# A minibinder on the helical face of SigW

The starting design is a 76-residue, three-helix minibinder that lays its second and third helices against SigW, an ECF RNA polymerase sigma factor from Paenibacillus. All structures and binding outcomes here are computed, and none has been measured.

Target sequence: MEYLKQMVAVNEASTVLSDLMESFGQDVWNYAFFLTKRKDAADDISQDVFLRAFKHWNDFQGRSSVKTWLFTITRNLSLNYLKSPFMTRVSLTGWITSKQTEPSAETEFMDAAAVSQIWKYVMELPPKYREVLILESHYQLPRKEMAELLGISEGTIKSRLHRARARMEKMLKGEDVQ

Starting binder: SGMSAEEYVREAFREKRRELPGMSDRKILLEVMKDVFARMGLLMLLADSEEEEEEIEERLRADLKVITRAWFRARR

The two are predicted to dock like this:
Amino acid sequence: MEYLKQMVAVNEASTVLSDLMESFGQDVWNYAFFLTKRKDAADDISQDVFLRAFKHWNDFQGRSSVKTWLFTITRNLSLNYLKSPFMTRVSLTGWITSKQTEPSAETEFMDAAAVSQIWKYVMELPPKYREVLILESHYQLPRKEMAELLGISEGTIKSRLHRARARMEKMLKGEDVQ
Amino acid sequence: SGMSAEEYVREAFREKRRELPGMSDRKILLEVMKDVFARMGLLMLLADSEEEEEEIEERLRADLKVITRAWFRARR
Repeated sequence: MEYLKQMVAVNEASTVLSDLMESFGQDVWNYAFFLTKRKDAADDISQDVFLRAFKHWNDFQGRSSVKTWLFTITRNLSLNYLKSPFMTRVSLTGWITSKQTEPSAETEFMDAAAVSQIWKYVMELPPKYREVLILESHYQLPRKEMAELLGISEGTIKSRLHRARARMEKMLKGEDVQ
Repeated sequence: SGMSAEEYVREAFREKRRELPGMSDRKILLEVMKDVFARMGLLMLLADSEEEEEEIEERLRADLKVITRAWFRARR
């Protein structure tokens, strides 16, 4: 009986990690990229996010959505990256493609964004405005969860969203005139 | 055997790709991950000591590190 329970737990863990990566992998990569503005950092951070989520899955208490929980890990790793000295990365997965070239998570993101000047302007925003705009408008996190994730009040989020939208409107008007 | 995690995952991926023609590399990598868990689950049932369990867990983490890295670099 005990070994049957262990086999079930292993199969459940496999399903959980597979489902998390399939459902949220691109979102995690994109969020890491929005925070670091570097594709190599986003690759490394997103990999580490899912390994940490797997390690700590039994500690997840369901107080927030799974997406918000993963974004908390992503943000913590991204902020630590931004504090660290320069880092060099080496790809070990060249056998997946015949070329050791651009990461495909970045390619998938850029393909979706290539038809929209909006993403170019979003990436030009100051980080604090970019983050609230993306979390609210793109990822549709509830403001209470955004407040917990960012460690700021809902009032501050509302103020930053207002300013982010105003900056975006100015940039879009300039694009429309030109 | 004495295969590295990278060598093992690469060979498992190639074998799984032959079994599942037409499936994307990302989906094939998720199938490889399921196979890795199944193998490690069996090894955990057969482990005789806490030290063996730790070695199996460490190998699982190494294999998952390779698989997750490959998944993010693969096209959908």

Along binder helix 2, Leu45 rests on target Tyr3, Gln6 and Met7, while binder Met33 and Phe37 cover the area around target Leu17. On helix 3, Trp71 and Phe72 meet target Gly25, with the phenylalanine also reaching Trp29, Ser46 and Phe50. Helix 1 leans on target Trp95 and Ile96.

Each round changes the working design, meaning the best so far, and is judged against it. Only improvements are carried forward.

## The two ends of the interface

Round 1 makes F72E+R76I, and predicted affinity falls. Binder Phe72 had packed against target Trp29 and Phe50, and binder Arg76 had paired with target Glu108. The variant cannot be placed reliably, but burying a carboxylate and giving up a salt bridge are both plausible costs.

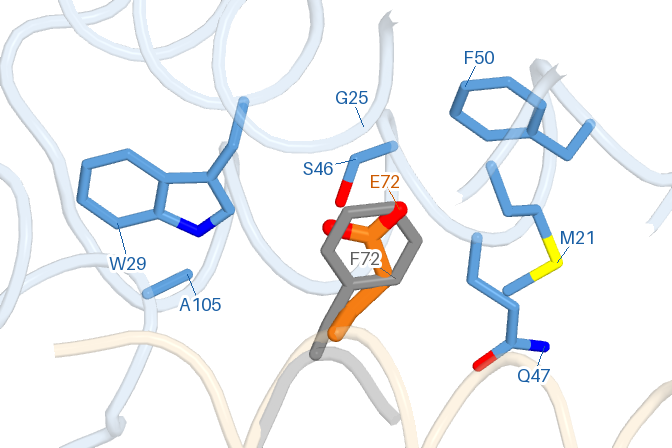
F72E is overlaid on the earlier pose near target Trp29 and Phe50, with the old side chain gray, the new one orange and target residues blue. Only one of the repeated predictions is pictured each time, with dashes for its possible hydrogen bonds; only those that persist from model to model count as bonds in the text.

Once V9L+R26H+L45N is introduced in round 2, the binder is predicted to hold more loosely. Binder Val9 and Arg26 had only grazed the target, so I suspect the loss of Leu45 from target Tyr3, Gln6 and Met7. There is no dependable pose to check this against.

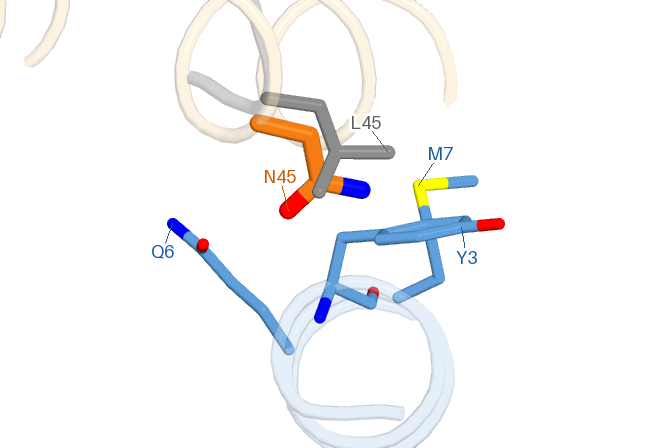
L45N is overlaid on the earlier pose beside target Tyr3, Gln6 and Met7.

For M33L+L45Q in round 3, the computed verdict is little difference. Of the earlier contacts, binder Leu33 keeps only target Leu17, and binder Gln45 only target Tyr3. The thinner packing does not explain the tie, but a neutral polar residue seems tolerable at 45.

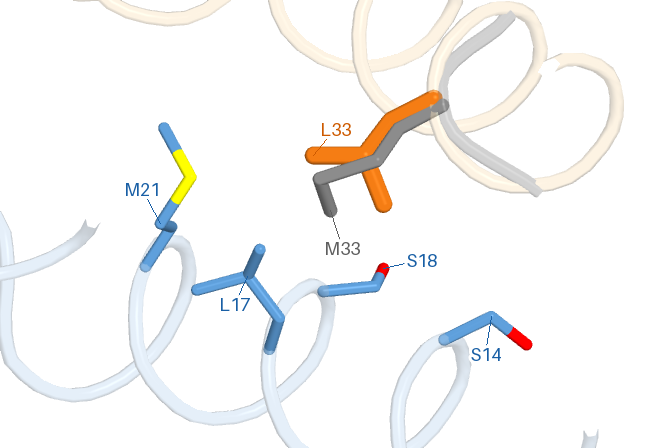
M33L is shown with target Leu17, Ser18 and Met21.

Round 4 brings K34R+L45I, which the prediction flags as probably tighter. The pose shifts, and binder Ile45 trades target Met7 for Val10. Binder Arg34 lies against target Ser14 and Thr15, where lysine had hardly reached the surface. Either closer fit could be responsible, and both changes enter the working design.

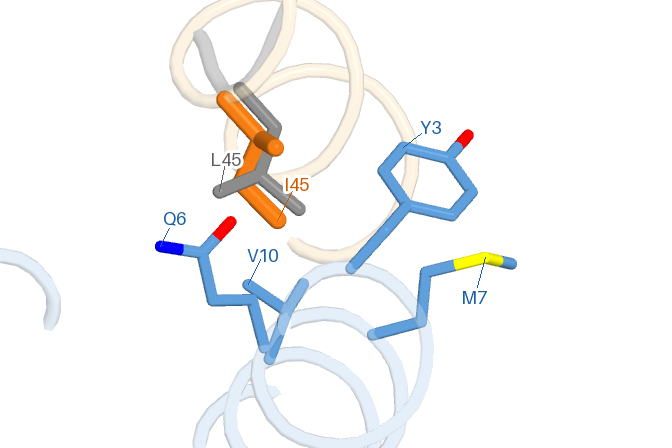
L45I is shown near target Tyr3, Met7 and Val10, with the old binder laid onto the new pose.

## The Trp29 pocket and the adjoining helix

In round 5, W71T+F72V is expected to weaken binding greatly. The two binder rings had covered target Met21, Gly25, Trp29 and their neighbours. Short, branched side chains probably cannot span that surface, and no convincing pose emerges.

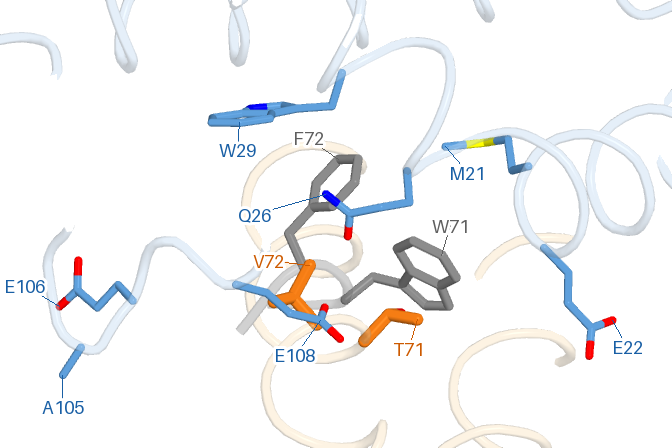
W71T+F72V is shown with target Met21, Glu22 and Trp29.

With M33F+F72Y in place in round 6, the target is predicted to be better engaged. Binder Met33 had been touching only target Met21, whereas phenylalanine adds Leu17, Ser18 and Phe50. Binder Tyr72 keeps a ring against target Trp29 and hydrogen-bonds to the Gly25 backbone, while the backbone bond to target Ala105 goes. Fuller packing and the new bond may both help, and both changes are kept.

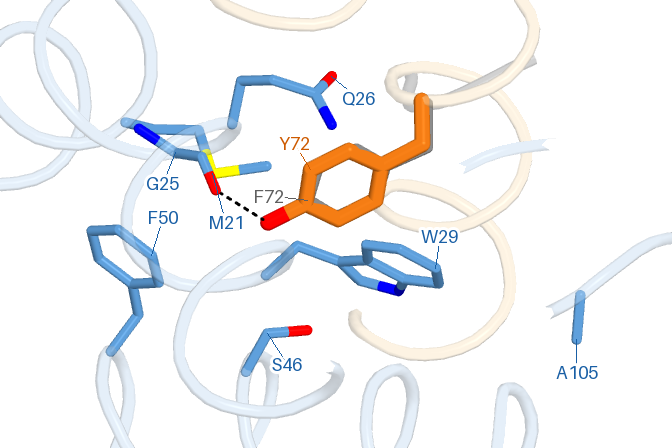
F72Y is shown among target Gly25, Trp29 and Ser46.

Round 7 makes L30M+I45E, and predicted affinity drops sharply. In a shifted pose, binder Met30 still packs on target Met21 and Glu22 but lacks the backbone hydrogen bond to Ser18. Binder Glu45 keeps target Gln6 and loses Tyr3, Met7 and Val10, suggesting that this greasy patch takes a charge poorly.

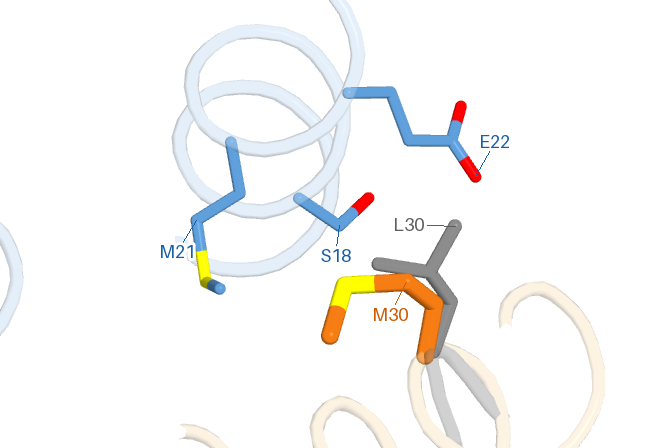
L30M is shown by target Ser18, Met21 and Glu22, with the old binder laid onto the new pose.

Once G41A+Y72L is made in round 8, the modelled grip is far looser. Binder Ala41 gains packing on target Val10 and Phe54, but binder Ile45 loses target Tyr3 and Val10. Binder Leu72 holds only target Gln26 and Trp29, without the Gly25 bond. An underfilled pocket is a likely cause, though the added methyl could also crowd helix 2.

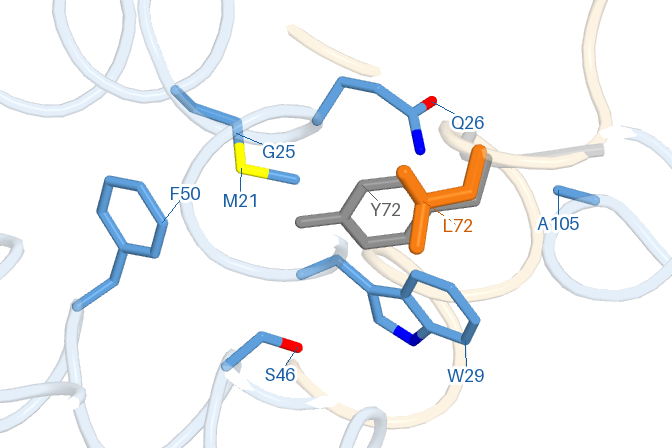
Y72L is shown with target Gly25, Gln26 and Trp29.

For L30V+Y72D in round 9, the computed verdict is strongly detrimental. No trustworthy pose results. Aspartate puts a short, charged group where the binder's ring met target Trp29, and valine may fall short of target Met21 and Glu22.

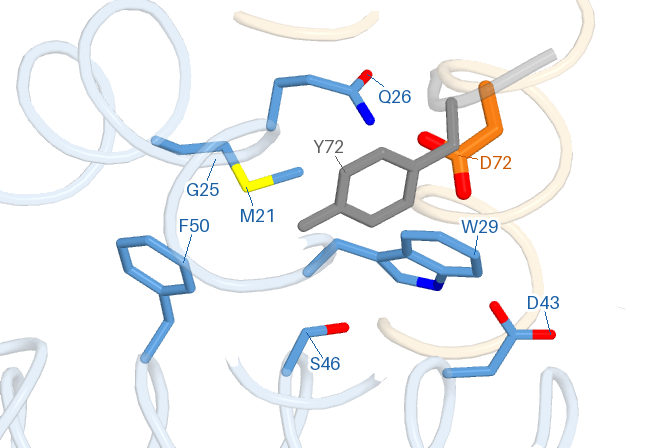
Y72D is shown near target Trp29, Asp43 and Phe50.

Round 10 brings I45E+W71Y, flagged in prediction as probably much looser. Binder Glu45 again retains only target Gln6, while binder Tyr71 keeps target Met21 but loses Gly25. A second large loss strengthens the case against glutamate here, although neither round tests it alone.

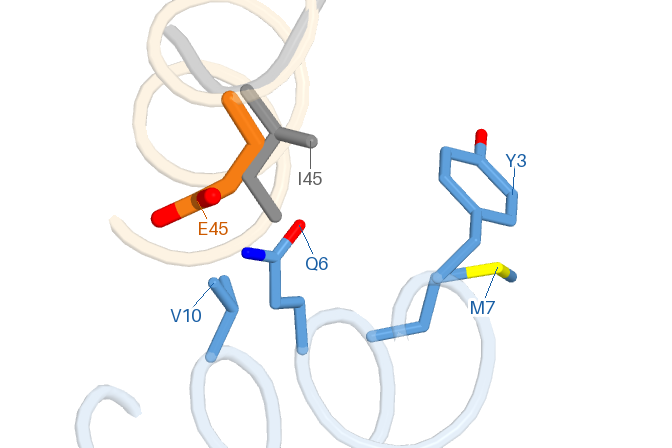
I45E is shown against target Tyr3, Gln6, Met7 and Val10.

## The central hydrophobic patch and its rim

In round 11, R34N+T68Y is expected to weaken binding severely. Asparagine may lack the reach of binder Arg34 along target Ser14, Thr15 and Ser18, and tyrosine may be too bulky where binder Thr68 met target Met21. Without a reliable pose, both remain guesses.

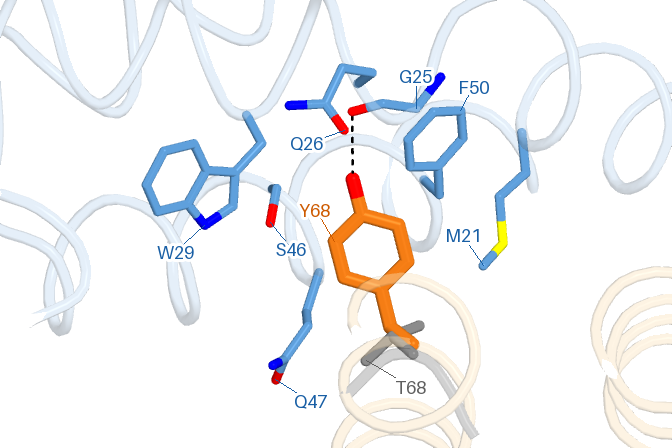
T68Y is shown with target Met21, Gln47 and Phe50.

With L30Y+F37L in place in round 12, modelled engagement is far worse. Binder Tyr30 keeps target Glu22 and the backbone bond to Ser18 but comes off Met21. Binder Leu37 keeps target Ser14 and Phe54 but loses Leu51. Either loss of hydrophobic cover could matter.

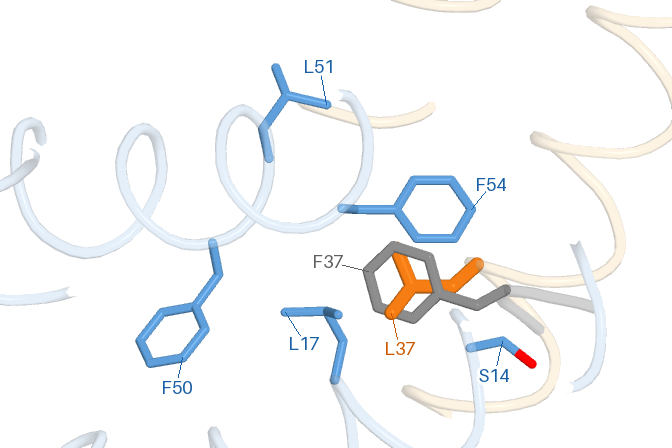
F37L is shown beside target Ser14, Leu51 and Phe54.

Round 13 makes L64V+R73Y, and predicted affinity stays about level. Binder Val64 settles on target Leu51. Binder Tyr73 removes a positive charge near target Lys39, hydrogen-bonds to Asp43 and packs on Pro103. These attractive contacts bring no clear gain, so neither change is kept.

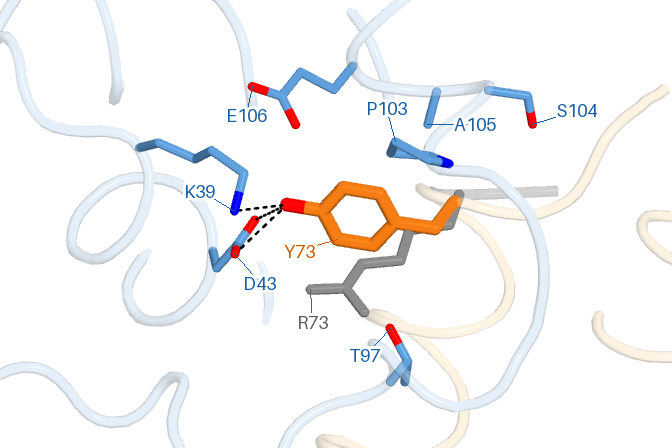
R73Y is shown near target Lys39, Asp43 and Pro103, with the old binder laid onto the new pose.

Once R61Q+Y72H is introduced in round 14, the binder is predicted to hold far more loosely. Binder Gln61 still touches target Leu51 but loses arginine's salt bridge to Asp48 and the backbone bond to Gln47. Binder His72 touches only target Trp29. Both the lost charge pair and the smaller, more polar ring may contribute.

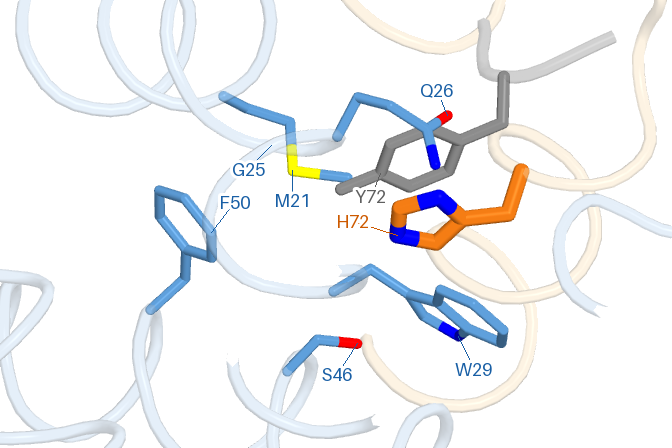
Y72H is shown among target Met21, Gly25 and Trp29.

For K16Y+F37L+M40Y in round 15, the computed verdict is beneficial. Binder Leu37 exchanges target Leu51 for Leu17, and binder Leu46 and Leu64 pick up target Met7 and Leu51, respectively. Neither new tyrosine touches the target consistently, so any effect of theirs is presumably indirect. All three changes are kept, with the credit unresolved. Since leucine can work at 37, suspicion for round 12 moves toward L30Y.

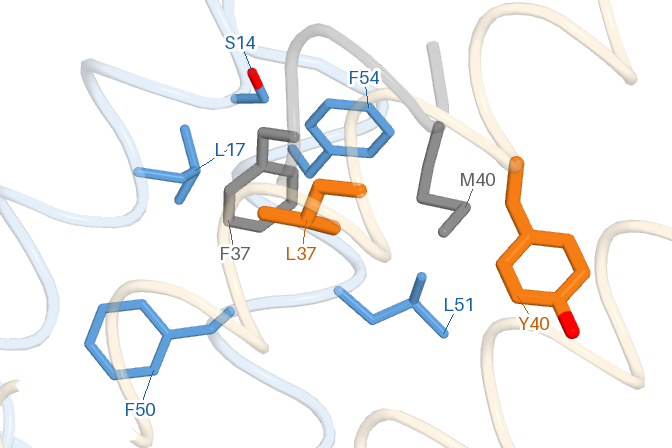
F37L+M40Y is shown with target Leu17, Leu51 and Phe54.

Round 16 brings V9W+L29V, which the prediction flags as probably looser. Neither position has a steady target contact before or after, yet binder Leu46 comes off target Met7 and binder Tyr72 off target Met21. Altered packing within the binder may be reaching the interface.

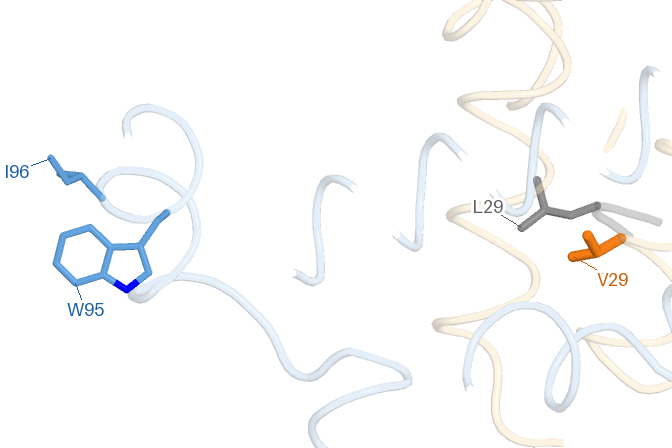
L29V is shown with target Trp95 and Ile96.

In round 17, L37W+R69I is expected to weaken binding greatly. Binder Trp37 adds target Phe50 and Leu51, but the pose shifts and binder Leu46 and Leu60 lose target Met7 and Leu51, respectively. Binder Ile69 cannot keep arginine's salt bridge to target Asp44. The indole may act as a wedge, or the missing charge may dominate.

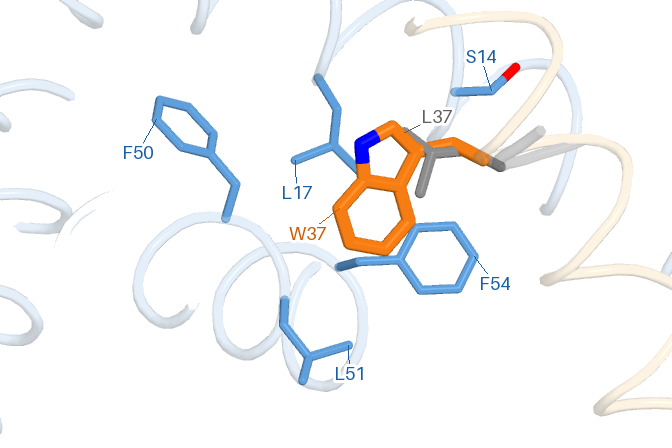
L37W is shown among target Leu17, Phe50, Leu51 and Phe54.

## The interface as a whole

The best design is that of round 15, carrying K16Y+M33F+K34R+F37L+M40Y+L45I+F72Y. It has a confidently modelled interface and is predicted to bind far better than the start.

Final binder: SGMSAEEYVREAFREYRRELPGMSDRKILLEVFRDVLARYGLLMILADSEEEEEEIEERLRADLKVITRAWYRARR

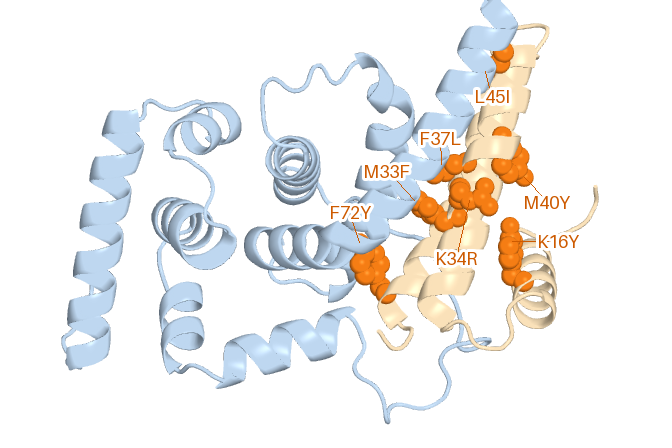
The final complex has the target in pale blue and the binder in pale orange, with side chains that differ from the start as orange spheres.

The predictions favor a mostly hydrophobic stripe along binder helix 2: Leu30 and Phe33 over target Met21, leucine or phenylalanine at 37 against target Phe54, and Ile45 on target Tyr3 and Val10. Beside it, the long binder Arg34 follows target Ser14 and Thr15. On helix 3 they favor large aromatics, with Trp71 over target Gly25 and Tyr72 packing on target Trp29 while bonding to the Gly25 backbone. The rim carries complementary charges, with binder Arg61, Arg69, Lys27 and Glu57 facing target Asp48, Asp44, Glu22 and Lys55, respectively.

Because changes always came in groups, the warnings are inferences. The best supported are against smaller or acidic residues at binder position 72 and glutamate at 45. More tentatively, the predictions favor keeping Leu30 and the arginines at 34, 61 and 69, and avoiding tryptophan at 37 or a bulky ring at 68.